Engineer: The surface this antibody Fv covers is a patch of strands, loops and a little helix on YknX, a putative efflux system component from Clostridium magnum.

The target sequence is: MLSMKIKKAITLPLKAIGGSEGNYYVFKNNNGVAKKQTITTGEISGDIVEIKSGVKDGESVITTNVGNLQDGDGVKVVTE

The starting design is: VH: EVQLVQSGPELKKPGASVKVSCKASGYDFTEYALNWVRQAPGQGLEWMGWILTWTGKPTYADDFKGRFVFSLDTSVSTAYLQISSLKAEDTAVYYCERLARYRNWGQGTLVTVSS VL: DIQVTQSPSSLSASVGDRVTITCITSTDAGTSVNWYQQKPGKVPKLLISGASTLQPGVPSRFSGSGSGTDFTLTISSLQPEDVATYYCLQFDFDSWTFGQGTKVEIK

The two are predicted to dock like this:
């Protein structure tokens, strides 16, 4: 009998990720205000990046215009 | 040029109400949240909360839940801070701040509450 | 609640001196600490975001460092125009807290 454990991986589009190798981050959407969050990444497949740490299921992450954000910016975010 | 122009100084008695305005220009008003910060004379900065200009949803710091109300009129690109049941300890300069990448501040509005 | 403690509360230094202001947060802020400058009679101005990111137009003698609970603002060579009160601000998902401020003067 073969069993598989399905692991839920948190993934984000590459455009959501700022910084450089060893110092990656995202901006979480905290009630309309951006909060910078250091992350660790896993496998990158095309434009999709596995997130090992820093983001939990159900959290909102800003995916556009990340290069123009700073910690504490209050920006209009449209969810898909 | 981005500007936040606040209403002029107010002199009030305890128990009255005041409404401070913050008129924005030079950008799309509903693209950025607005912060409210107060500074009592000779004291430090105190965060009061913010308002999302695209929904009108406010968030208040714990000490400002109650007598303090944030509101908007998007047709004239203006945010408001209303303080009811004024107390002497409400005497302060009240600032609005645009929460854009390079923060913009209003000039401040002095509210004085004295008998 | 979150407490943010700056030290010193005031200092007096000579032009050219290295000035260090510390900010201690009661909870782990990660790097979510901003530094503001308020010159006498002026509105506050953001100097440093995210503990260490210098804002455009801010002189390079200003720098910020730290993570977790200990943060530092440094002025490498104090200038007369740096006379101001400096505030750190910790922000979290539902709460923002200013430090009490550090007044910097020229002696």
């Amino acid at each position: 009998m073969l069993s598989m454990k399905i692991k839920k991986a948190i993934t984000l589009p590459l455009k959501a990720i700022g910084g450089s190798e060893g110092n990656y981050y995202v901006f979480k959407n905290n009630n309309g205000v951006a909060k910078k969050q250091t992350i660790t990444t896993g496998e990158i497949s095309g434009d999709i990046v596995e997130i090992k740490s820093g983001v939990k299921d159900g959290e909102s992450v800003i995916t556009t215009n990340v290069g123009n954000l700073q910690d504490g910016d209050g920006v209009k975010v449209v969810t898909e | 040029e981005v500007q936040l122009v606040q209403s002029g100084p107010e002199l009030k008695k305890p128990g009255a109400s005041v409404k401070v305005s913050c008129k924005a220009s030079g950008y799309d008003f509903t693209e950025y949240a607005l912060n409210w910060v107060r500074q009592a004379p000779g004291q430090g900065l105190e965060w009061m909360g913010w308002i999302l200009t695209w929904t009108g949803k406010p968030t208040y710091a714990d000490d400002f839940k109650g007598r303090f109300v944030f509101s908007l009129d998007t047709s004239v690109s203006t945010a408001y801070l209303q303080i009811s049941s004024l107390k002497a300890e409400d005497t302060a300069v009240y600032y609005c701040e645009r929460l854009a990448r390079y923060r913009n501040w209003g000039q401040g509005t002095l509210v004085t509450v004295s008998s | 609640d979150i407490q943010v403690t700056q030290s010193p509360s005031s200092l007096s230094a000579s032009v050219g001196d290295r000035v260090t202001i510390t900010c201690i947060t009661s909870t782990d802020a990660g790097t979510s600490v901003n530094w503001y400058q308020q010159k006498p009679g002026k509105v506050p101005k953001l100097l440093i975001s995210g503990a260490s990111t210098l804002q455009p137009g801010v002189p390079s003698r200003f720098s910020g460092s730290g993570s977790g609970t200990d943060f530092t603002l440094t002025i490498s060579s104090l200038q007369p125009e740096d006379v101001a009160t400096y505030y750190c601000l910790q922000f979290d998902f539902d709460s923002w807290t200013f430090g009490q401020g550090t007044k910097v003067e020229i002696k």

Analyst: The patch spans roughly target K28 to T38 and G67 to V77, with each chain numbered sequentially. Every structure and binding effect here is computed, not measured. Each step modifies the best design so far, which I call the template.

Engineer: What does heavy-chain R to L at position 103 do?

Analyst: The modelled interface deteriorates. The arginine forms a salt bridge with target D73 and hydrogen-bonds to the backbone of target D71 and G72. The variant has no reliable pose, but leucine offers neither charge nor side-chain donors, which probably explains the loss.

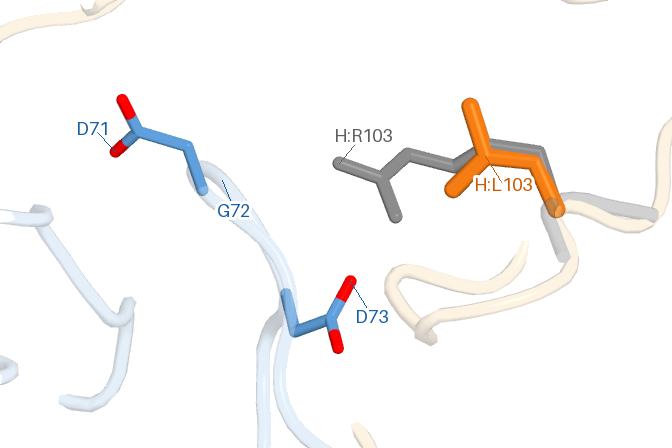
Heavy-chain R to L at position 103 on the template's pose, with the old side chain gray, the new one orange and target D71, G72 and D73 blue. Here and below, any dashes link polar atoms that lie close in one sampled model; some don't hold up in repeat predictions, and the text doesn't count them.

Engineer: And heavy-chain R to T at position 101?

Analyst: Predicted binding is about unchanged, so the template keeps arginine. It hydrogen-bonds with target G67, N68 and Q70, whereas threonine bonds with target D73 and the N68 backbone while resting against Q70. The exchange seems roughly even.

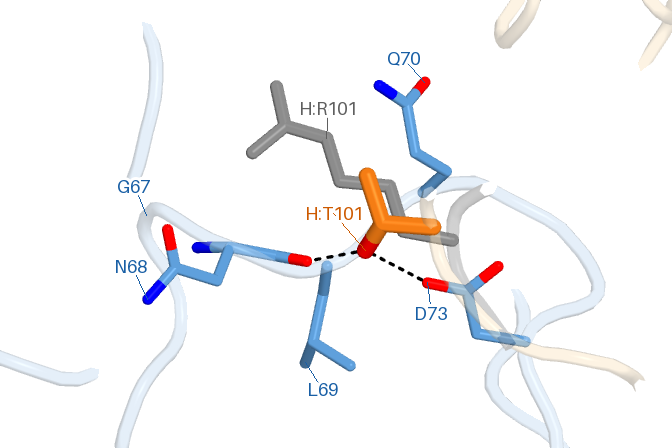
Heavy-chain R to T at position 101, near target G67, N68, Q70 and D73.

Engineer: Suppose heavy-chain R to T at position 103 comes with light-chain A to T at position 29.

Analyst: That pair is predicted to bind more weakly, and its placement is uncertain. The alanine only grazes target K35, while the arginine pairs with target D73. Given the leucine result, losing arginine is the likelier cause, though this step cannot separate them.

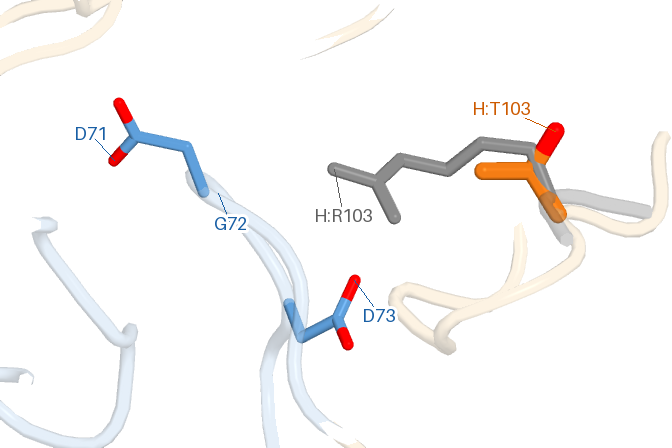
Heavy-chain R to T at position 103 on the template's pose, beside target D71, G72 and D73.

Engineer: What about light-chain G to D at position 30?

Analyst: The modelled interface improves, and this becomes the template. Glycine has no lasting contact, but aspartate lies against target T38 and hydrogen-bonds to its side chain and backbone. A short carboxylate plausibly suits the neighbouring hydroxyl and amide donors.

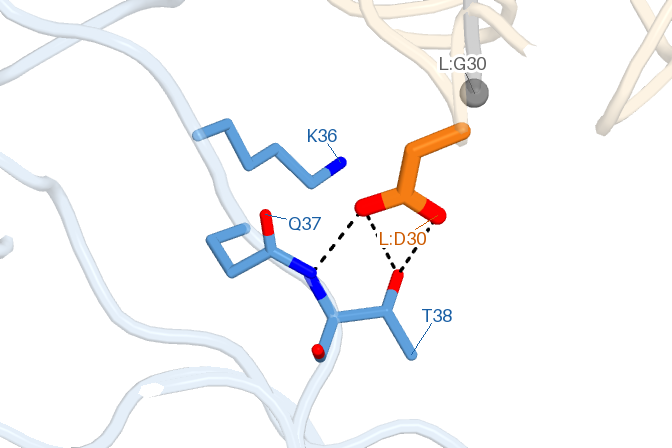
Light-chain G to D at position 30, with target K36, Q37 and T38.

Engineer: How does light-chain G to R at position 50 fare?

Analyst: It is predicted to bind far more weakly. The glycine just brushes target K36 and D71. Arginine may crowd that space or repel the lysine, but no dependable pose shows this.

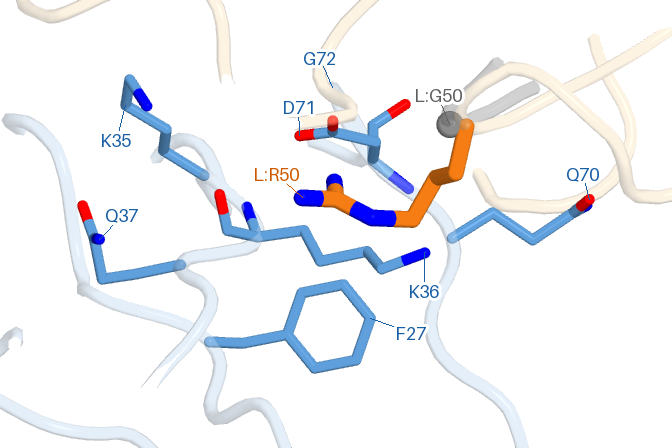
Light-chain G to R at position 50 on the template's pose, near target K36, Q70 and D71.

Engineer: Take heavy-chain Y to G at position 32 with L to H at position 99.

Analyst: The modelled interface deteriorates sharply. The tyrosine covers target V75, and the leucine's backbone bonds to that of target G74. Removing the ring and adding a polar side chain could each disturb the fit, but the variant's geometry is unresolved.

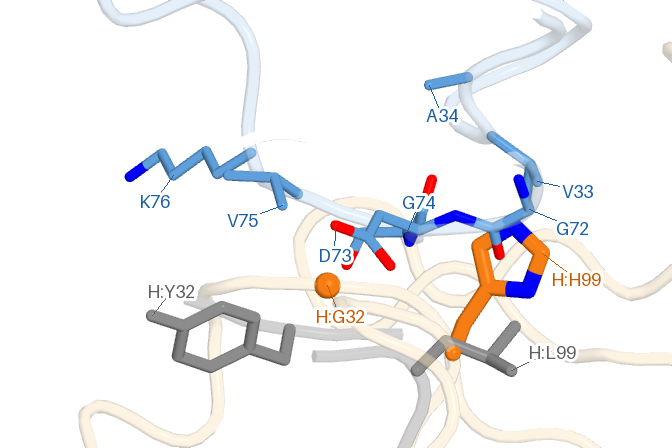
Heavy-chain Y to G at position 32 and L to H at position 99 on the template's pose, near target G74 and V75.

Engineer: What of heavy-chain R to Y at position 101 plus light-chain G to Q at position 50?

Analyst: Predicted binding is much weaker, with no trustworthy pose. Tyrosine may forfeit the arginine's bonds to target G67 and N68, and glutamine may crowd target K36 and D71. That fits a need for little bulk at light-chain position 50, without isolating it.

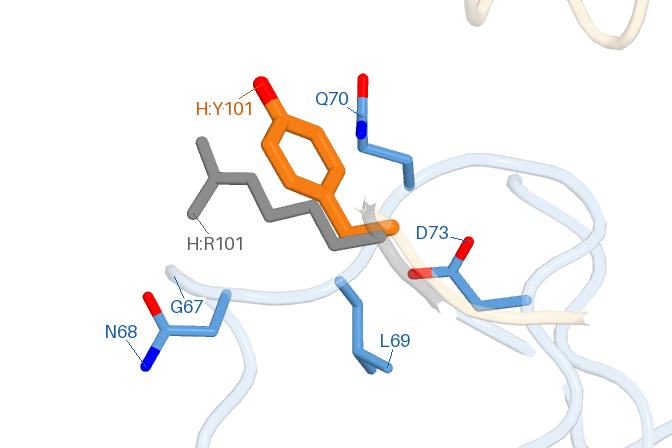
Heavy-chain R to Y at position 101 on the template's pose, beside target G67, N68 and Q70.

Engineer: And heavy-chain Y to P at position 32 with light-chain Q to R at position 55?

Analyst: The modelled interface deteriorates greatly, leaving the arrangement unclear. Proline removes the aromatic ring from target V75 and constrains the backbone, while the longer, charged arginine may not reproduce glutamine's hydrogen bond to target Q70. Either could be responsible.

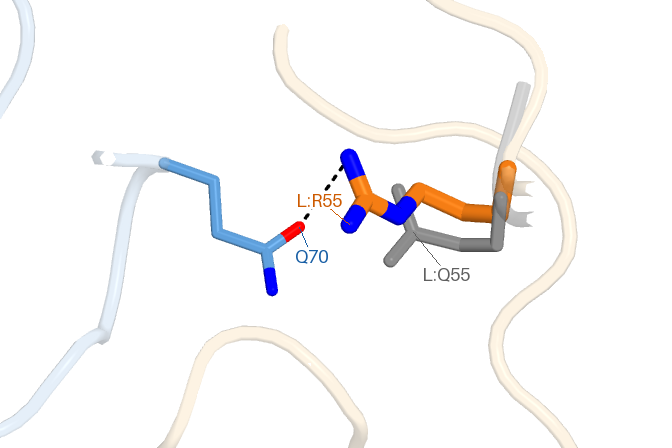
Light-chain Q to R at position 55, with target Q70.

Engineer: Consider heavy-chain L to M at position 52 and light-chain D to H at position 30.

Analyst: This variant is predicted to bind more weakly. Methionine settles against target N31, where leucine skims N31 and G32. Histidine only grazes target K36 and T38, losing the aspartate's hydrogen bonds. Light-chain S32 also loses its bonds to target K35 and D71, and a salt bridge gained between light-chain D92 and target K35 apparently cannot compensate.

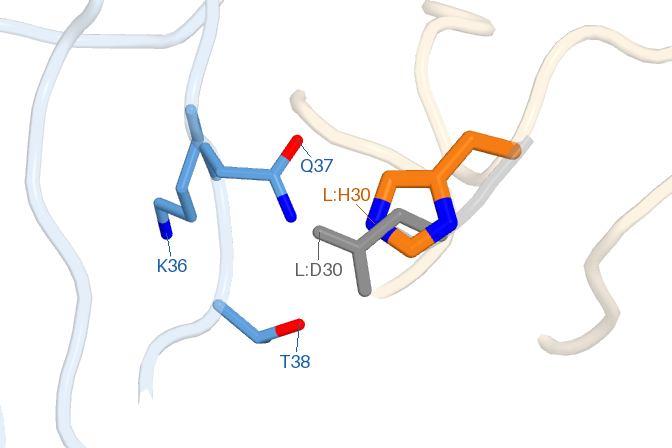
Light-chain D to H at position 30, near target K36, Q37 and T38.

Engineer: What happens with light-chain F to L at position 91?

Analyst: It is predicted to bind far more tightly and becomes the template. Phenylalanine contacts target D71 and G72, while leucine touches only D71. Heavy-chain L99 gains contact with target D73, although some contacts with target Q70 and K35 disappear, including the hydrogen bond from light-chain Q55. A smaller hydrophobic side chain may let the target loop seat better, but the contacts hardly explain so large a gain.

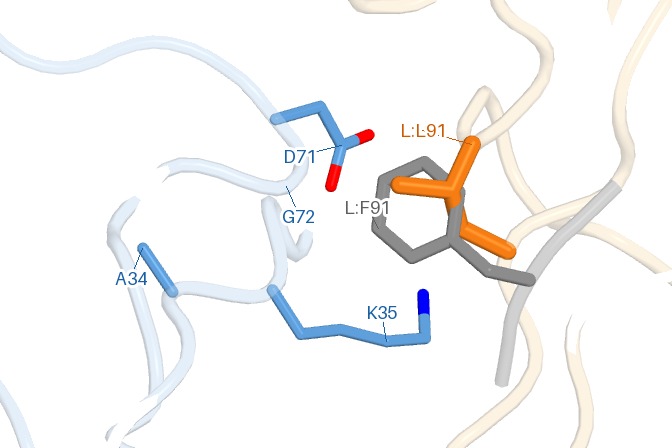
Light-chain F to L at position 91, beside target K35, D71 and G72.

Engineer: How about heavy-chain K to T at position 57 with light-chain D to S at position 94?

Analyst: The modelled interface improves, and the template takes both substitutions. Neither lysine nor threonine steadily touches the target, and serine gives up the aspartate's hydrogen bond to target N31. However, heavy-chain W50 now bonds to that residue's backbone, and light-chain F93 meets target K28 and N29, while heavy-chain R101 loses packing against target N68. The benefit looks indirect and cannot be assigned to either substitution.

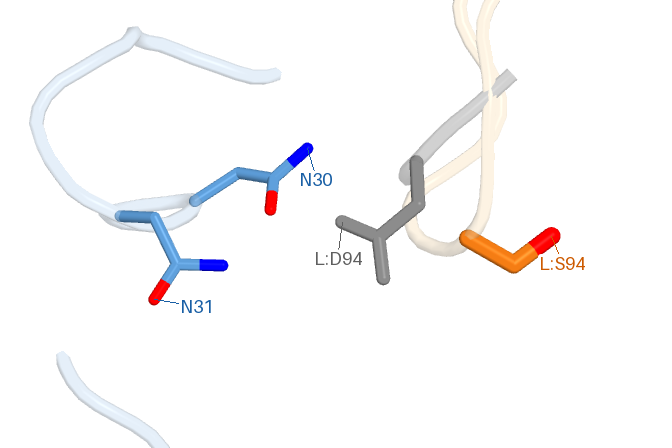
Light-chain D to S at position 94, with target N30 and N31.

Engineer: And heavy-chain W to D at position 54?

Analyst: Predicted binding weakens greatly. Tryptophan spreads across target G74, V75 and K76, but aspartate reaches only K76. Heavy-chain E31 and A33 lose their backbone bonds to that stretch, and heavy-chain Y32 leaves target V75. The broad ring seems to support the neighbouring loop's grip.

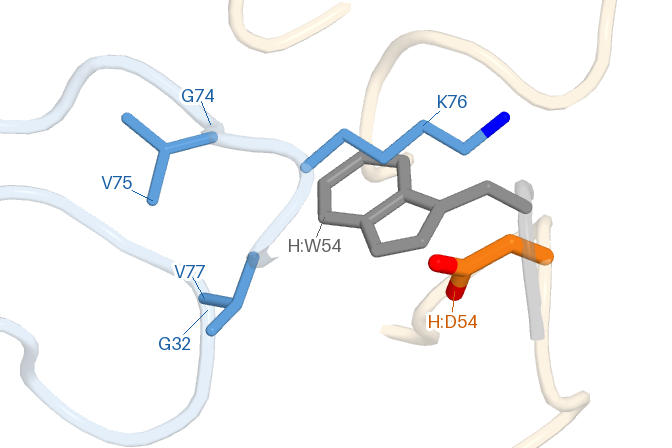
Heavy-chain W to D at position 54, near target G74, V75 and K76.

Engineer: What follows from heavy-chain Y to R at position 32 with L to W at position 52?

Analyst: The modelled interface deteriorates severely, and no clear pose emerges. Arginine puts a charge where tyrosine meets the nonpolar target V75, and tryptophan may be too large where leucine fits against target G32. Their effects cannot be separated.

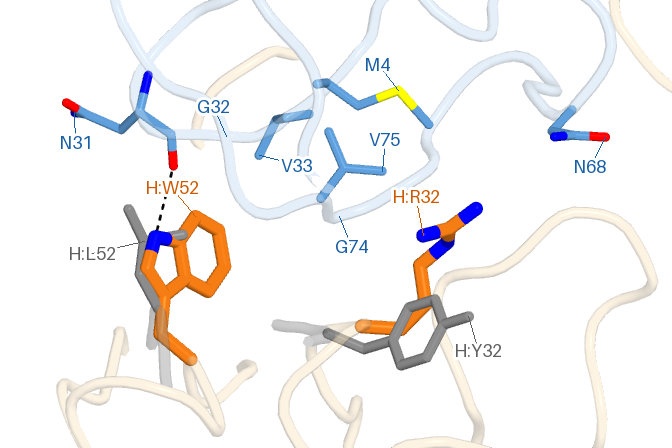
Heavy-chain Y to R at position 32 and L to W at position 52, near target G32 and V75.

Engineer: Suppose heavy-chain A to G at position 33 accompanies light-chain D to E at position 30.

Analyst: The pair is predicted to bind much more weakly. Glycine keeps the backbone bond to target G74 but loses alanine's packing there. Glutamate bonds to target Q37 instead of T38, and contacts with target N29, N31 and K36 are lost elsewhere. The missing methyl, the longer acid or both may matter.

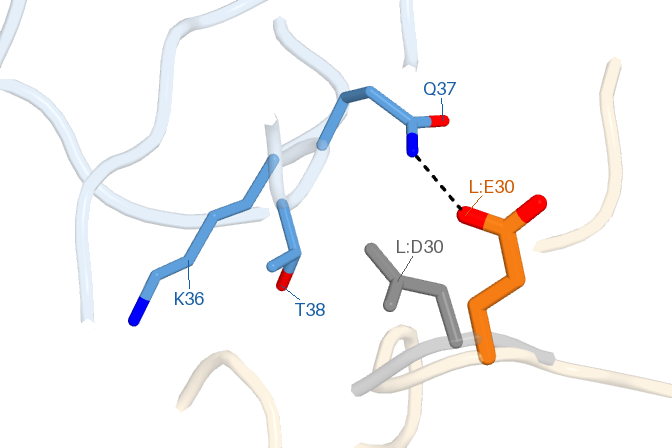
Light-chain D to E at position 30, beside target K36, Q37 and T38.

Engineer: What does heavy-chain L to K at position 99 do?

Analyst: The modelled interface deteriorates steeply. Leucine rests on target D73 and pairs its backbone with target G74. Lysine might look like a partner for that aspartate, but it yields no convincing pose, perhaps because burying its charge costs too much.

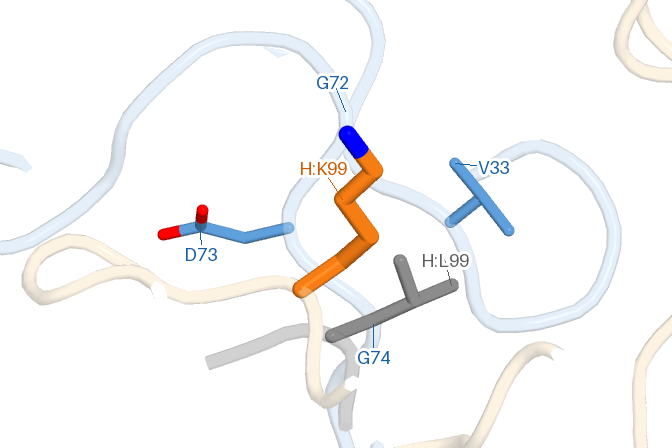
Heavy-chain L to K at position 99, with target V33, G72, D73 and G74.

Engineer: And heavy-chain R to H at position 101 with light-chain D to Y at position 30?

Analyst: Binding is predicted to be far weaker, with the placement in doubt. Histidine may not reach target N68 as arginine does, and bulky tyrosine is unlikely to copy aspartate's bonds to target T38. This step isolates neither.

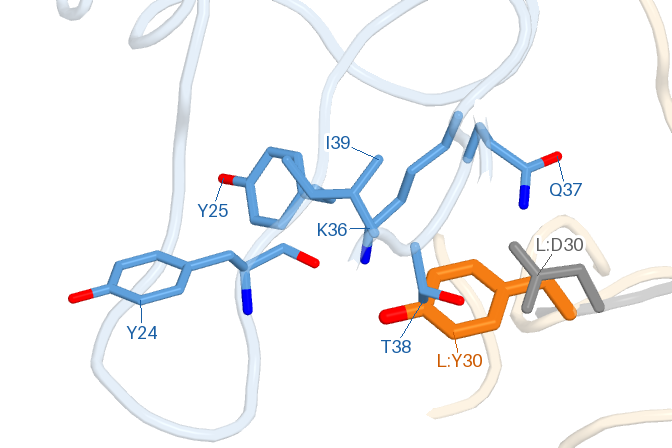
Light-chain D to Y at position 30 on the template's pose, near target K36, Q37 and T38.

Engineer: Which design is best overall?

Analyst: It carries light-chain G to D at position 30, F to L at position 91 and D to S at position 94, plus heavy-chain K to T at position 57. It is predicted to bind far more tightly than the start, with a confidently modelled interface.

Its sequence is: VH: EVQLVQSGPELKKPGASVKVSCKASGYDFTEYALNWVRQAPGQGLEWMGWILTWTGTPTYADDFKGRFVFSLDTSVSTAYLQISSLKAEDTAVYYCERLARYRNWGQGTLVTVSS VL: DIQVTQSPSSLSASVGDRVTITCITSTDADTSVNWYQQKPGKVPKLLISGASTLQPGVPSRFSGSGSGTDFTLTISSLQPEDVATYYCLQLDFSSWTFGQGTKVEIK

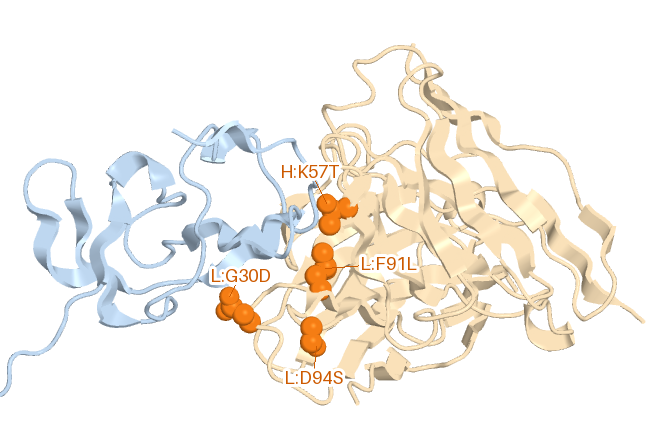
The whole final complex, with the target pale blue, the binder pale orange and side chains that differ from the start as orange spheres.

Engineer: So what does this target want from a binder?

Analyst: The predictions favor backbone pairing with target G74 and K76 through heavy-chain E31, A33 and L99, flanked by aromatic heavy-chain Y32 and W54. Heavy-chain R103 supplies charge and donors for target D71 to D73, while heavy-chain position 101 tolerates arginine or threonine. Heavy-chain W50 and light-chain F93 and W96, never varied, cover target K28 to V33.

In the light chain, they favor a short acid at position 30 for target T38, leucine over phenylalanine at 91, and glycine at 50. They disfavor a bulky charge at that glycine, lysine at heavy-chain position 99, and losing heavy-chain W54 or R103.